# Mutating a nanobody against a GntR family regulator

The target was a regulatory GntR family protein from Pseudonocardia, or possibly one domain of it: MSSASNGTGERPDLFNALAHPLREQIRNGRFAAGALLPSESELARAAGTKRYSIRKALLLLQNEGLIEPVAGRGWAVVDQAVGRSGLLPRYRQIAEELRDGTVTGLLAPGSALPSETELMAAYGVSRATVRRALVVLESDGLISTYPGKGRYVRHR

The starting binder was a 125-residue nanobody: QVQLVESGGGSVQAGGSLRLSCAASGQTSSIKITGWFRQAPGKEREGVAALITALNIRYYADSVKGRFTVSLDNAKNTVYLQMNSLKPEDTALYYCAAGTRVGFRLPREEVYDYWGQGTQVTVSA

In silico complex, binder last:
């Protein structure tokens, strides 16, 4: 007799069925890259199911790289995983805004950037989206990352 | 919609102080930046101070640095401009402005979506 592992959240047809419409909305851009999904409670109500089942469906989407948890904020669509039809990358917009901060001097050379948490709150986006924008700034030579210290505006 | 009402303008002698208030109402949670602008007779309107609310980053024009301070009272949805060591050159109609997107081009009028009616500040020699 096989083990009793058949009921795991990784396999039930119910959880896949609940995940499918969310996956399609992510792929077609109805849920924008970097944006927060509706709450687990809202999704459960809309699907006519329990929050537990929605959470299991969301874990499937997380495992597929389509969404990620945002502490205290819920779930967000991963920028890199969303199809590009009809969507504009939010990390690029944030990177351009922060570039303006370095050019104008409001983000002064040698100073620390706002934290990832502060940027997430200010822009209403996931940590992954903030990090993606910061990678662009670092690759453009505008900021440096110091392990254990944070990110700083380069002297130019 | 956001409504902004300035108050606290008036007449003062050079060297004096005034505190302007900008009370916001309506959908105030949408405000991401607040700015103060001024326009003297015959001159273009210029940005003098601003605040990126969510990041607590402040801008001051060179002409007012060290004399003006912008601050926020979250409980009252009110932004203040404390103006010290006033000069006759500070005489102008002062406007409060608010924008709904985070941005760093704070002296630029086009980044602000809502404007108050203005309050007059007159500084006599």

Residues are numbered sequentially along each chain, not by an antibody scheme. All structures and binding outcomes here were predicted by computer, and none was measured in an assay.

The site on the target combined a helical stretch containing Glu97, Leu98, Asp100 and Gly101, another containing Glu118, Leu119, Ala122 and Tyr123, and the intervening loop residues Leu106, Leu107 and Pro114. The nanobody engaged it through two binding loops, CDR2 and CDR3. Each candidate carried one mutation in the binder and was compared with the parent sequence, meaning the best design up to that point.

## Arg105Ser

The Arg105Ser variant was compared with the parent sequence, and its predicted binding was worse. In CDR3, Arg105 had rested against the target's Asp100 and formed a salt bridge with it. Serine, short and uncharged, only grazed that aspartate, so the loss of both reach and charge pairing probably mattered.

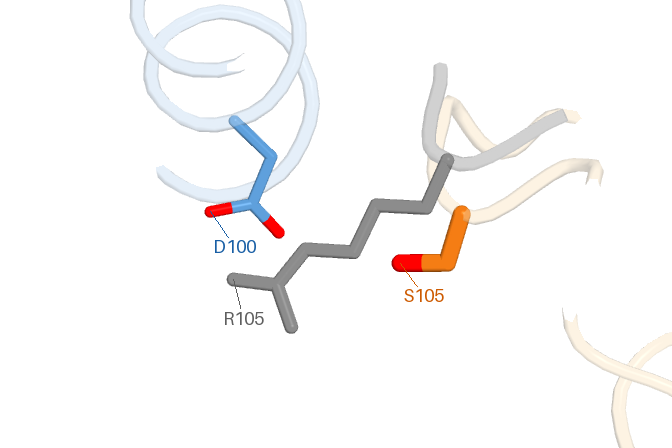
Arg105Ser beside the target's Asp100, with the old side chain in gray, the new one in orange and target residues in blue. Only one of the repeated predictions is pictured each time, with dashes for its possible hydrogen bonds; the text goes by what most predictions agree on, which may be fewer bonds.

## Arg105Ile

The binder with Arg105Ile was predicted to underperform the parent sequence. Isoleucine kept contact with the target's Asp100 but could not form a salt bridge. Nonpolar bulk was apparently no substitute for a positive charge beside this carboxylate.

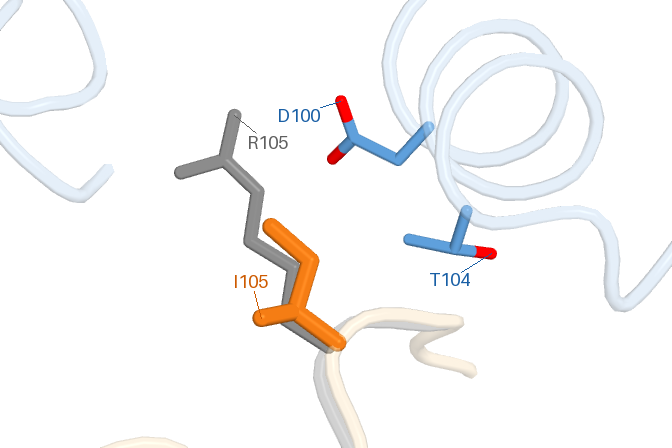
Arg105Ile with the target's Asp100 and Thr104, the old binder overlaid on the new pose.

## Tyr59Phe

The verdict on Tyr59Phe was greatly reduced predicted binding. Tyr59, in CDR2, had leaned on the target's Leu106, whereas the variant could not be placed reliably. Phenylalanine lacks only the hydroxyl, which suggested that a polar tip mattered, although no hydrogen bond to the target had been seen there.

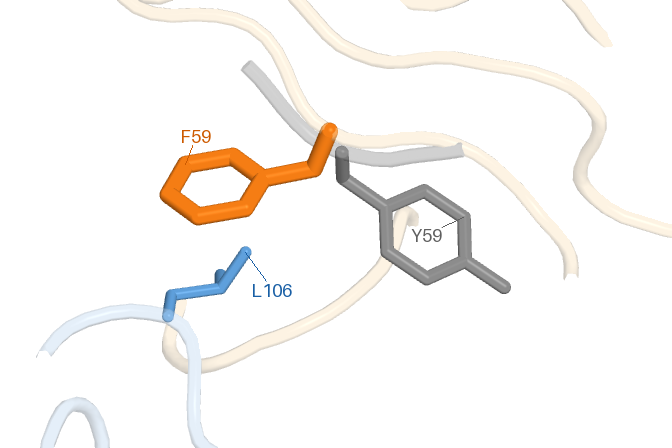
Tyr59Phe near the target's Leu106, the variant overlaid on the earlier design's pose.

## Arg58Glu

Against the parent sequence, Arg58Glu was judged about equal in predicted binding. Both side chains at this CDR2 position merely brushed the target's Leu106. Even a charge reversal made little difference, probably because the position lay at the margin of the interface. Arg58 stayed.

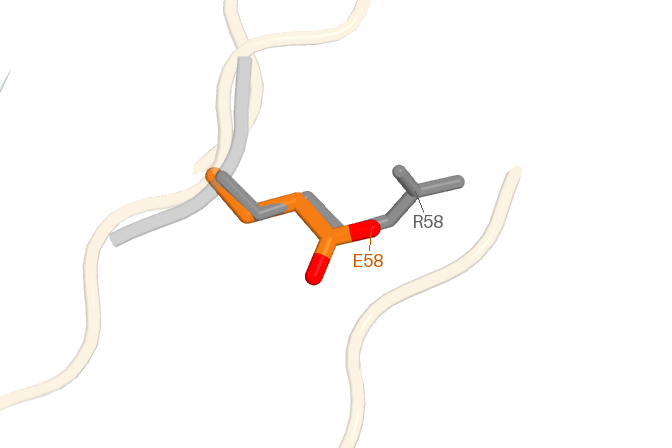
Arg58Glu, with no target residue close enough to be drawn.

## Ile57Gln

The binder with Ile57Gln was predicted to fall far short of the parent sequence. Ile57, in CDR2, had made a hydrophobic contact with the target's Leu106, and with glutamine the binding arrangement became uncertain. A polar amide is costly to bury against leucine, which may explain the loss.

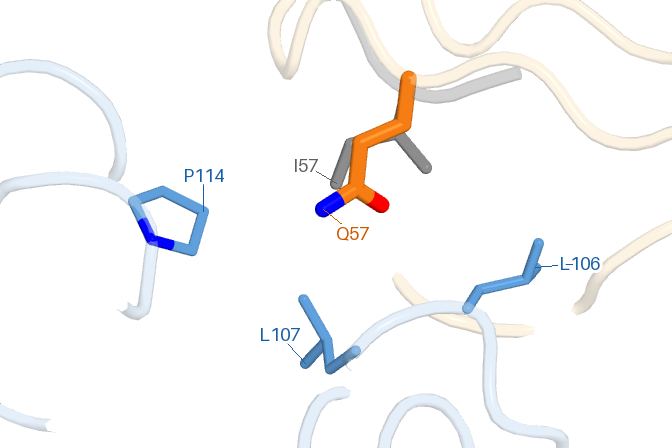
Ile57Gln with the target's Leu106, Leu107 and Pro114, the variant overlaid on the earlier design's pose.

## Leu55Trp

For Leu55Trp, the prediction was reduced binding. Leu55, in CDR2, had nestled among the target's Pro114, Glu118, Leu119 and Ala122, but the variant had no dependable pose. Tryptophan is also hydrophobic, so its large, rigid ring was the likelier problem in a space that suited leucine.

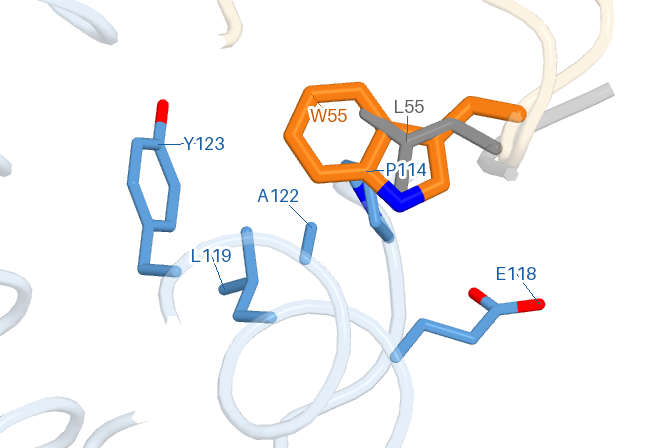
Leu55Trp with the target's Pro114, Glu118, Leu119, Ala122 and Tyr123.

## Lys32Ile

The Lys32Ile variant was weighed against the parent sequence, and its predicted binding was far worse. Lys32, in CDR1, had only skimmed the target's Ala122, yet its replacement left the complex poorly defined. So faint a contact did not explain the result, and an effect on the binder's own loops was one possibility.

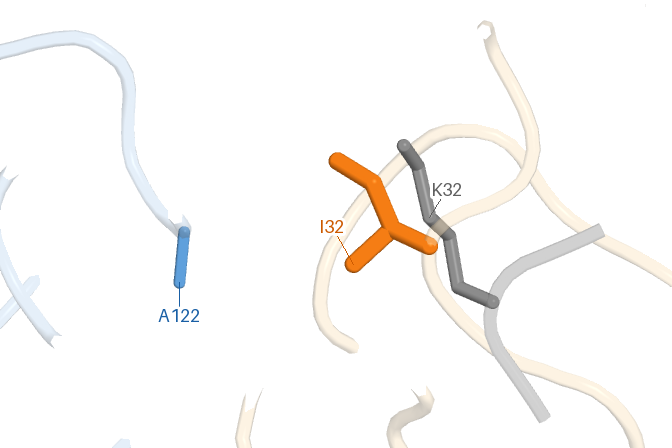
Lys32Ile beside the target's Ala122.

## Gly103Val

The binder with Gly103Val was predicted to outbind the parent sequence. Gly103, in CDR3, had scarcely reached the target's Glu97, while valine settled against it. Adding a side chain probably filled unused space and may also have restrained the loop. This candidate became the parent sequence.

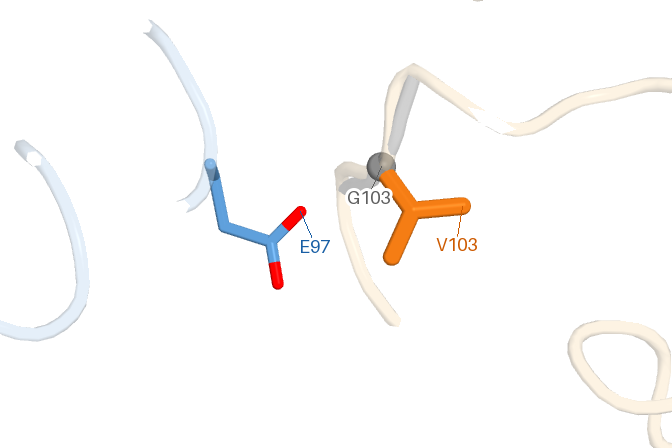
Gly103Val beside the target's Glu97, the old binder overlaid on the new pose.

## Glu110Asn

The verdict on Glu110Asn was essentially unchanged predicted binding. Neither residue at this CDR3 position made lasting contact with the target, consistent with the charge being of little importance there. The mutation was not kept.

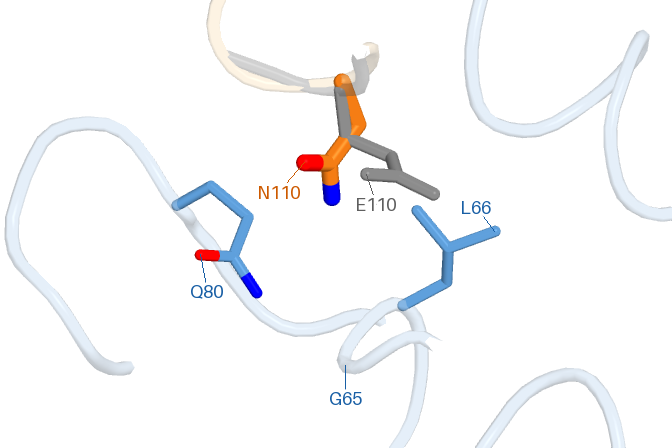
Glu110Asn with the target's Gly65, Leu66 and Gln80, the old binder overlaid on the new pose.

## Leu106Met

Compared with the parent sequence, Leu106Met was judged far worse in predicted binding. The binder's Leu106, in CDR3, had pressed against the target's own Leu106, and the methionine variant could not be positioned with confidence. Methionine is similarly nonpolar but unbranched and more flexible, suggesting that this contact depended on shape.

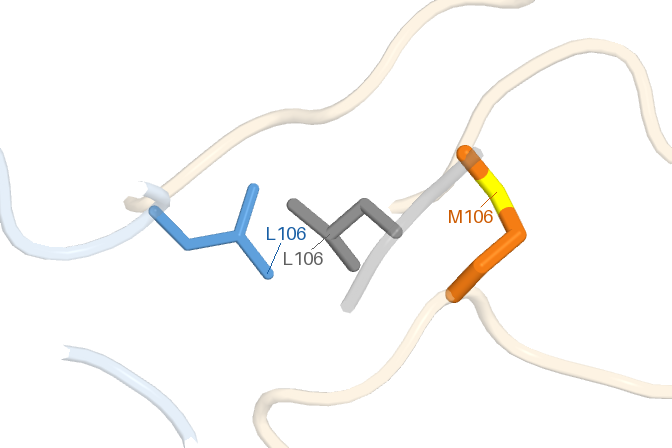
The binder's Leu106Met beside the target's Leu106.

## Leu55Val

The binder with Leu55Val was predicted to bind far more weakly than the parent sequence. In that parent, Leu55 had contacted the target's Pro114, Glu118 and Ala122, while the variant lacked a reliable pose. Valine is shorter and branches nearer the backbone. Together with the tryptophan result, this pointed to a space that required a close fit.

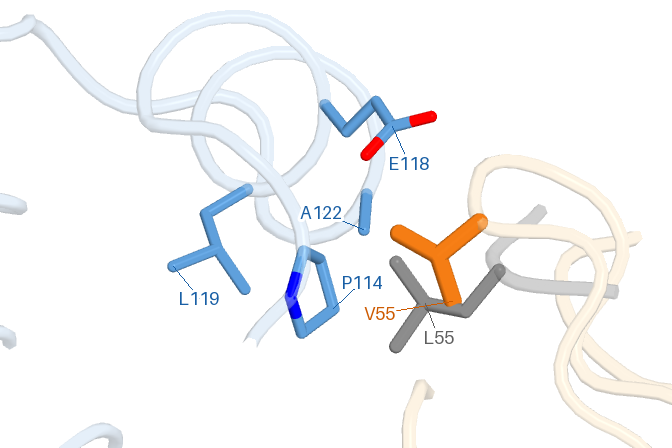
Leu55Val with the target's Pro114, Glu118, Leu119 and Ala122.

## Pro107Ala

For Pro107Ala, the prediction was improved binding. Neither proline nor alanine at this CDR3 position touched the target consistently, so contacts did not account for the gain. Removing proline's backbone constraint may have helped the preceding residues sit against the target. The mutation joined Gly103Val in the parent sequence.

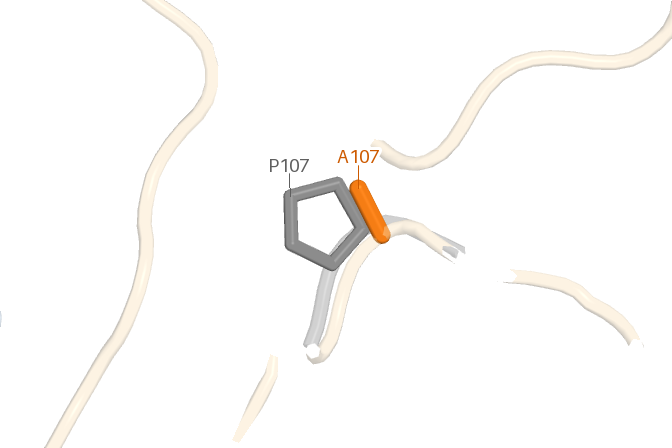
Pro107Ala, with no target residue close enough to be drawn.

## Phe104Gln

The Phe104Gln variant was set against the parent sequence, and its predicted binding was far worse. Phe104, in CDR3, had lain against the target's Glu97, Leu98, Asp100, Gly101, Leu106 and Leu107, and without it no convincing pose emerged. Glycine leaves room on a helix surface for a flat ring, and the leucines offer hydrophobic partners. A flexible, polar glutamine probably could not exploit either feature.

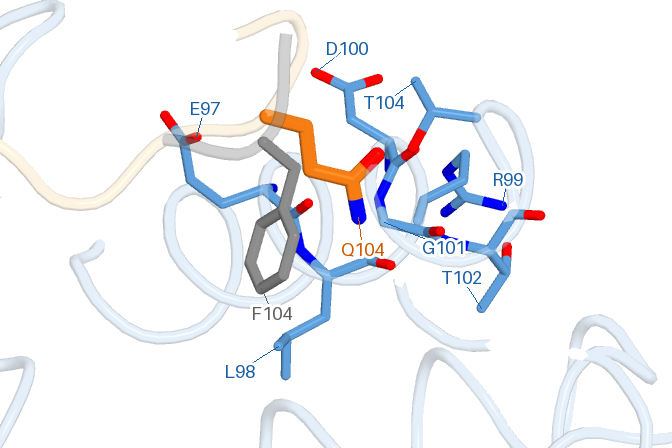
Phe104Gln with target residues including Glu97, Leu98, Asp100 and Gly101, the variant overlaid on the earlier design's pose.

## Arg105Thr

The binder with Arg105Thr was predicted to underperform the parent sequence. Threonine still touched the target's Asp100, but the salt bridge was gone. A new one between the binder's Arg101 and the target's Glu97 evidently did not compensate. Like serine and isoleucine, threonine seemed to lack the long, charged side chain this position favored.

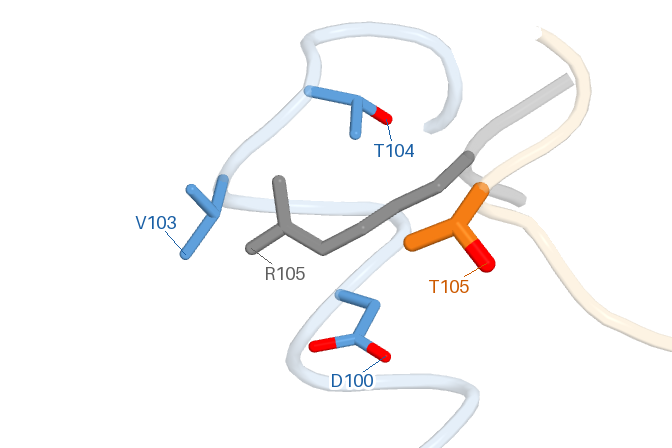
Arg105Thr with the target's Asp100, Val103 and Thr104.

## Val103Lys

The verdict on Val103Lys was improved predicted binding. Like valine, lysine lay against the target's Glu97. Its longer chain and positive charge plausibly suited this acidic surface, although no salt bridge was seen between them. Lys103 was carried forward alongside Ala107 in the new parent sequence.

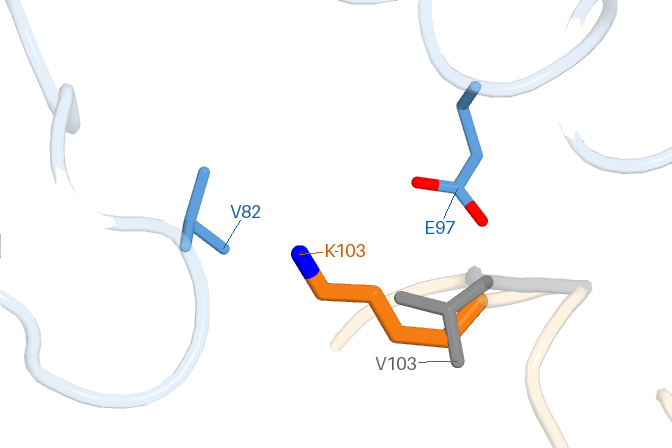
Val103Lys with the target's Val82 and Glu97, the old binder overlaid on the new pose.

## Tyr59Leu

Measured against the parent sequence in the predictions, Tyr59Leu bound far worse. Leucine preserved the contact with the target's Leu106, but others were lost: the binder's Leu55 no longer met the target's Leu119, and the backbone of the binder's Phe104 lost a hydrogen bond to the target's Glu97. A purely nonpolar residue at 59 may have changed how the whole nanobody sat.

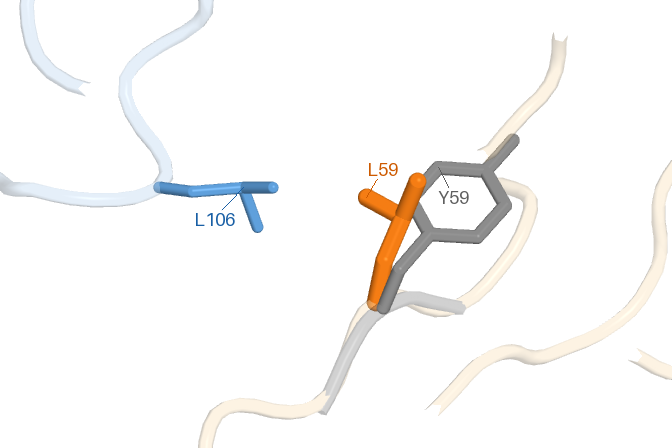
Tyr59Leu beside the target's Leu106, the old binder overlaid on the new pose.

## Tyr59Arg

The binder with Tyr59Arg was predicted to roughly match the parent sequence. Arginine, like tyrosine, rested on the target's Leu106. Both offer a long body for packing and a polar tip, a combination that phenylalanine and leucine lack and that may explain why arginine was tolerated. With no clear gain, Tyr59 stayed.

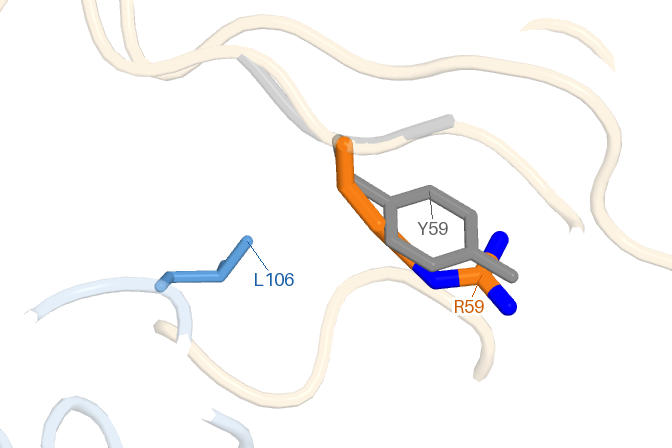
Tyr59Arg beside the target's Leu106.

## Leu55Asn

For Leu55Asn, the prediction was greatly reduced binding. Leucine had fitted among the target's Pro114, Glu118, Leu119 and Ala122, whereas the asparagine variant had no trustworthy pose. Asparagine resembles leucine in outline but is polar, so this space appeared to need hydrophobicity as well as fit.

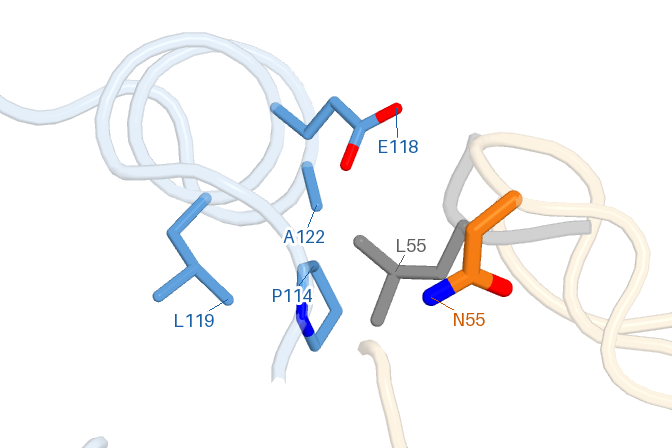
Leu55Asn with the target's Pro114, Glu118, Leu119 and Ala122.

## The resulting design

The best design overall carried Gly103Lys/Pro107Ala, with the lysine reached by way of valine: QVQLVESGGGSVQAGGSLRLSCAASGQTSSIKITGWFRQAPGKEREGVAALITALNIRYYADSVKGRFTVSLDNAKNTVYLQMNSLKPEDTALYYCAAGTRVKFRLAREEVYDYWGQGTQVTVSA

It was predicted to bind far better than the starting nanobody, with a confidently modelled interface. The original contacts remained, joined by Lys103 against the target's Glu97 and a hydrogen bond from the binder's Phe104 backbone to that same glutamate.

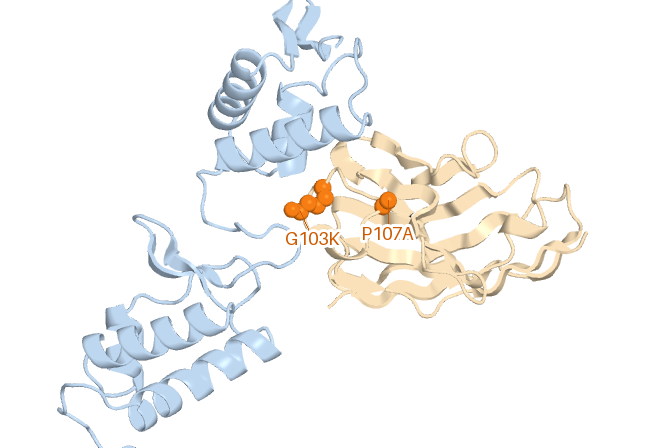
The final complex, with the target in pale blue, the binder in pale orange and the side chains that differ from the start as orange spheres.

## What this target wants from a binder

The predictions favored a closely fitted hydrophobic core. On the binder, that meant aromatic Phe104 over the target's Gly101 and nearby leucines, Leu55 beside the target's Pro114 and Ala122, and branched, nonpolar Ile57 and Leu106 against the target's Leu106. Binder position 59 appeared to need a long side chain with a polar end, tyrosine or arginine. The binder's Ala54 and Val102 also contacted the target around Ala122 but were never varied.

Beside the target's acidic residues, positive charge was favored: the binder's Arg105 for its salt bridge to Asp100, and Lys103 against Glu97. Alanine was preferred to proline at binder position 107, while the mutations tried at 58 and 110 made little difference.

The predictions argued against polar amides at binder positions 55, 57 and 104, resizing Leu55, methionine at 106, wholly nonpolar residues at 59 and neutral ones at 105. They also favored keeping the binder's Lys32, even though it made only faint contact with the target.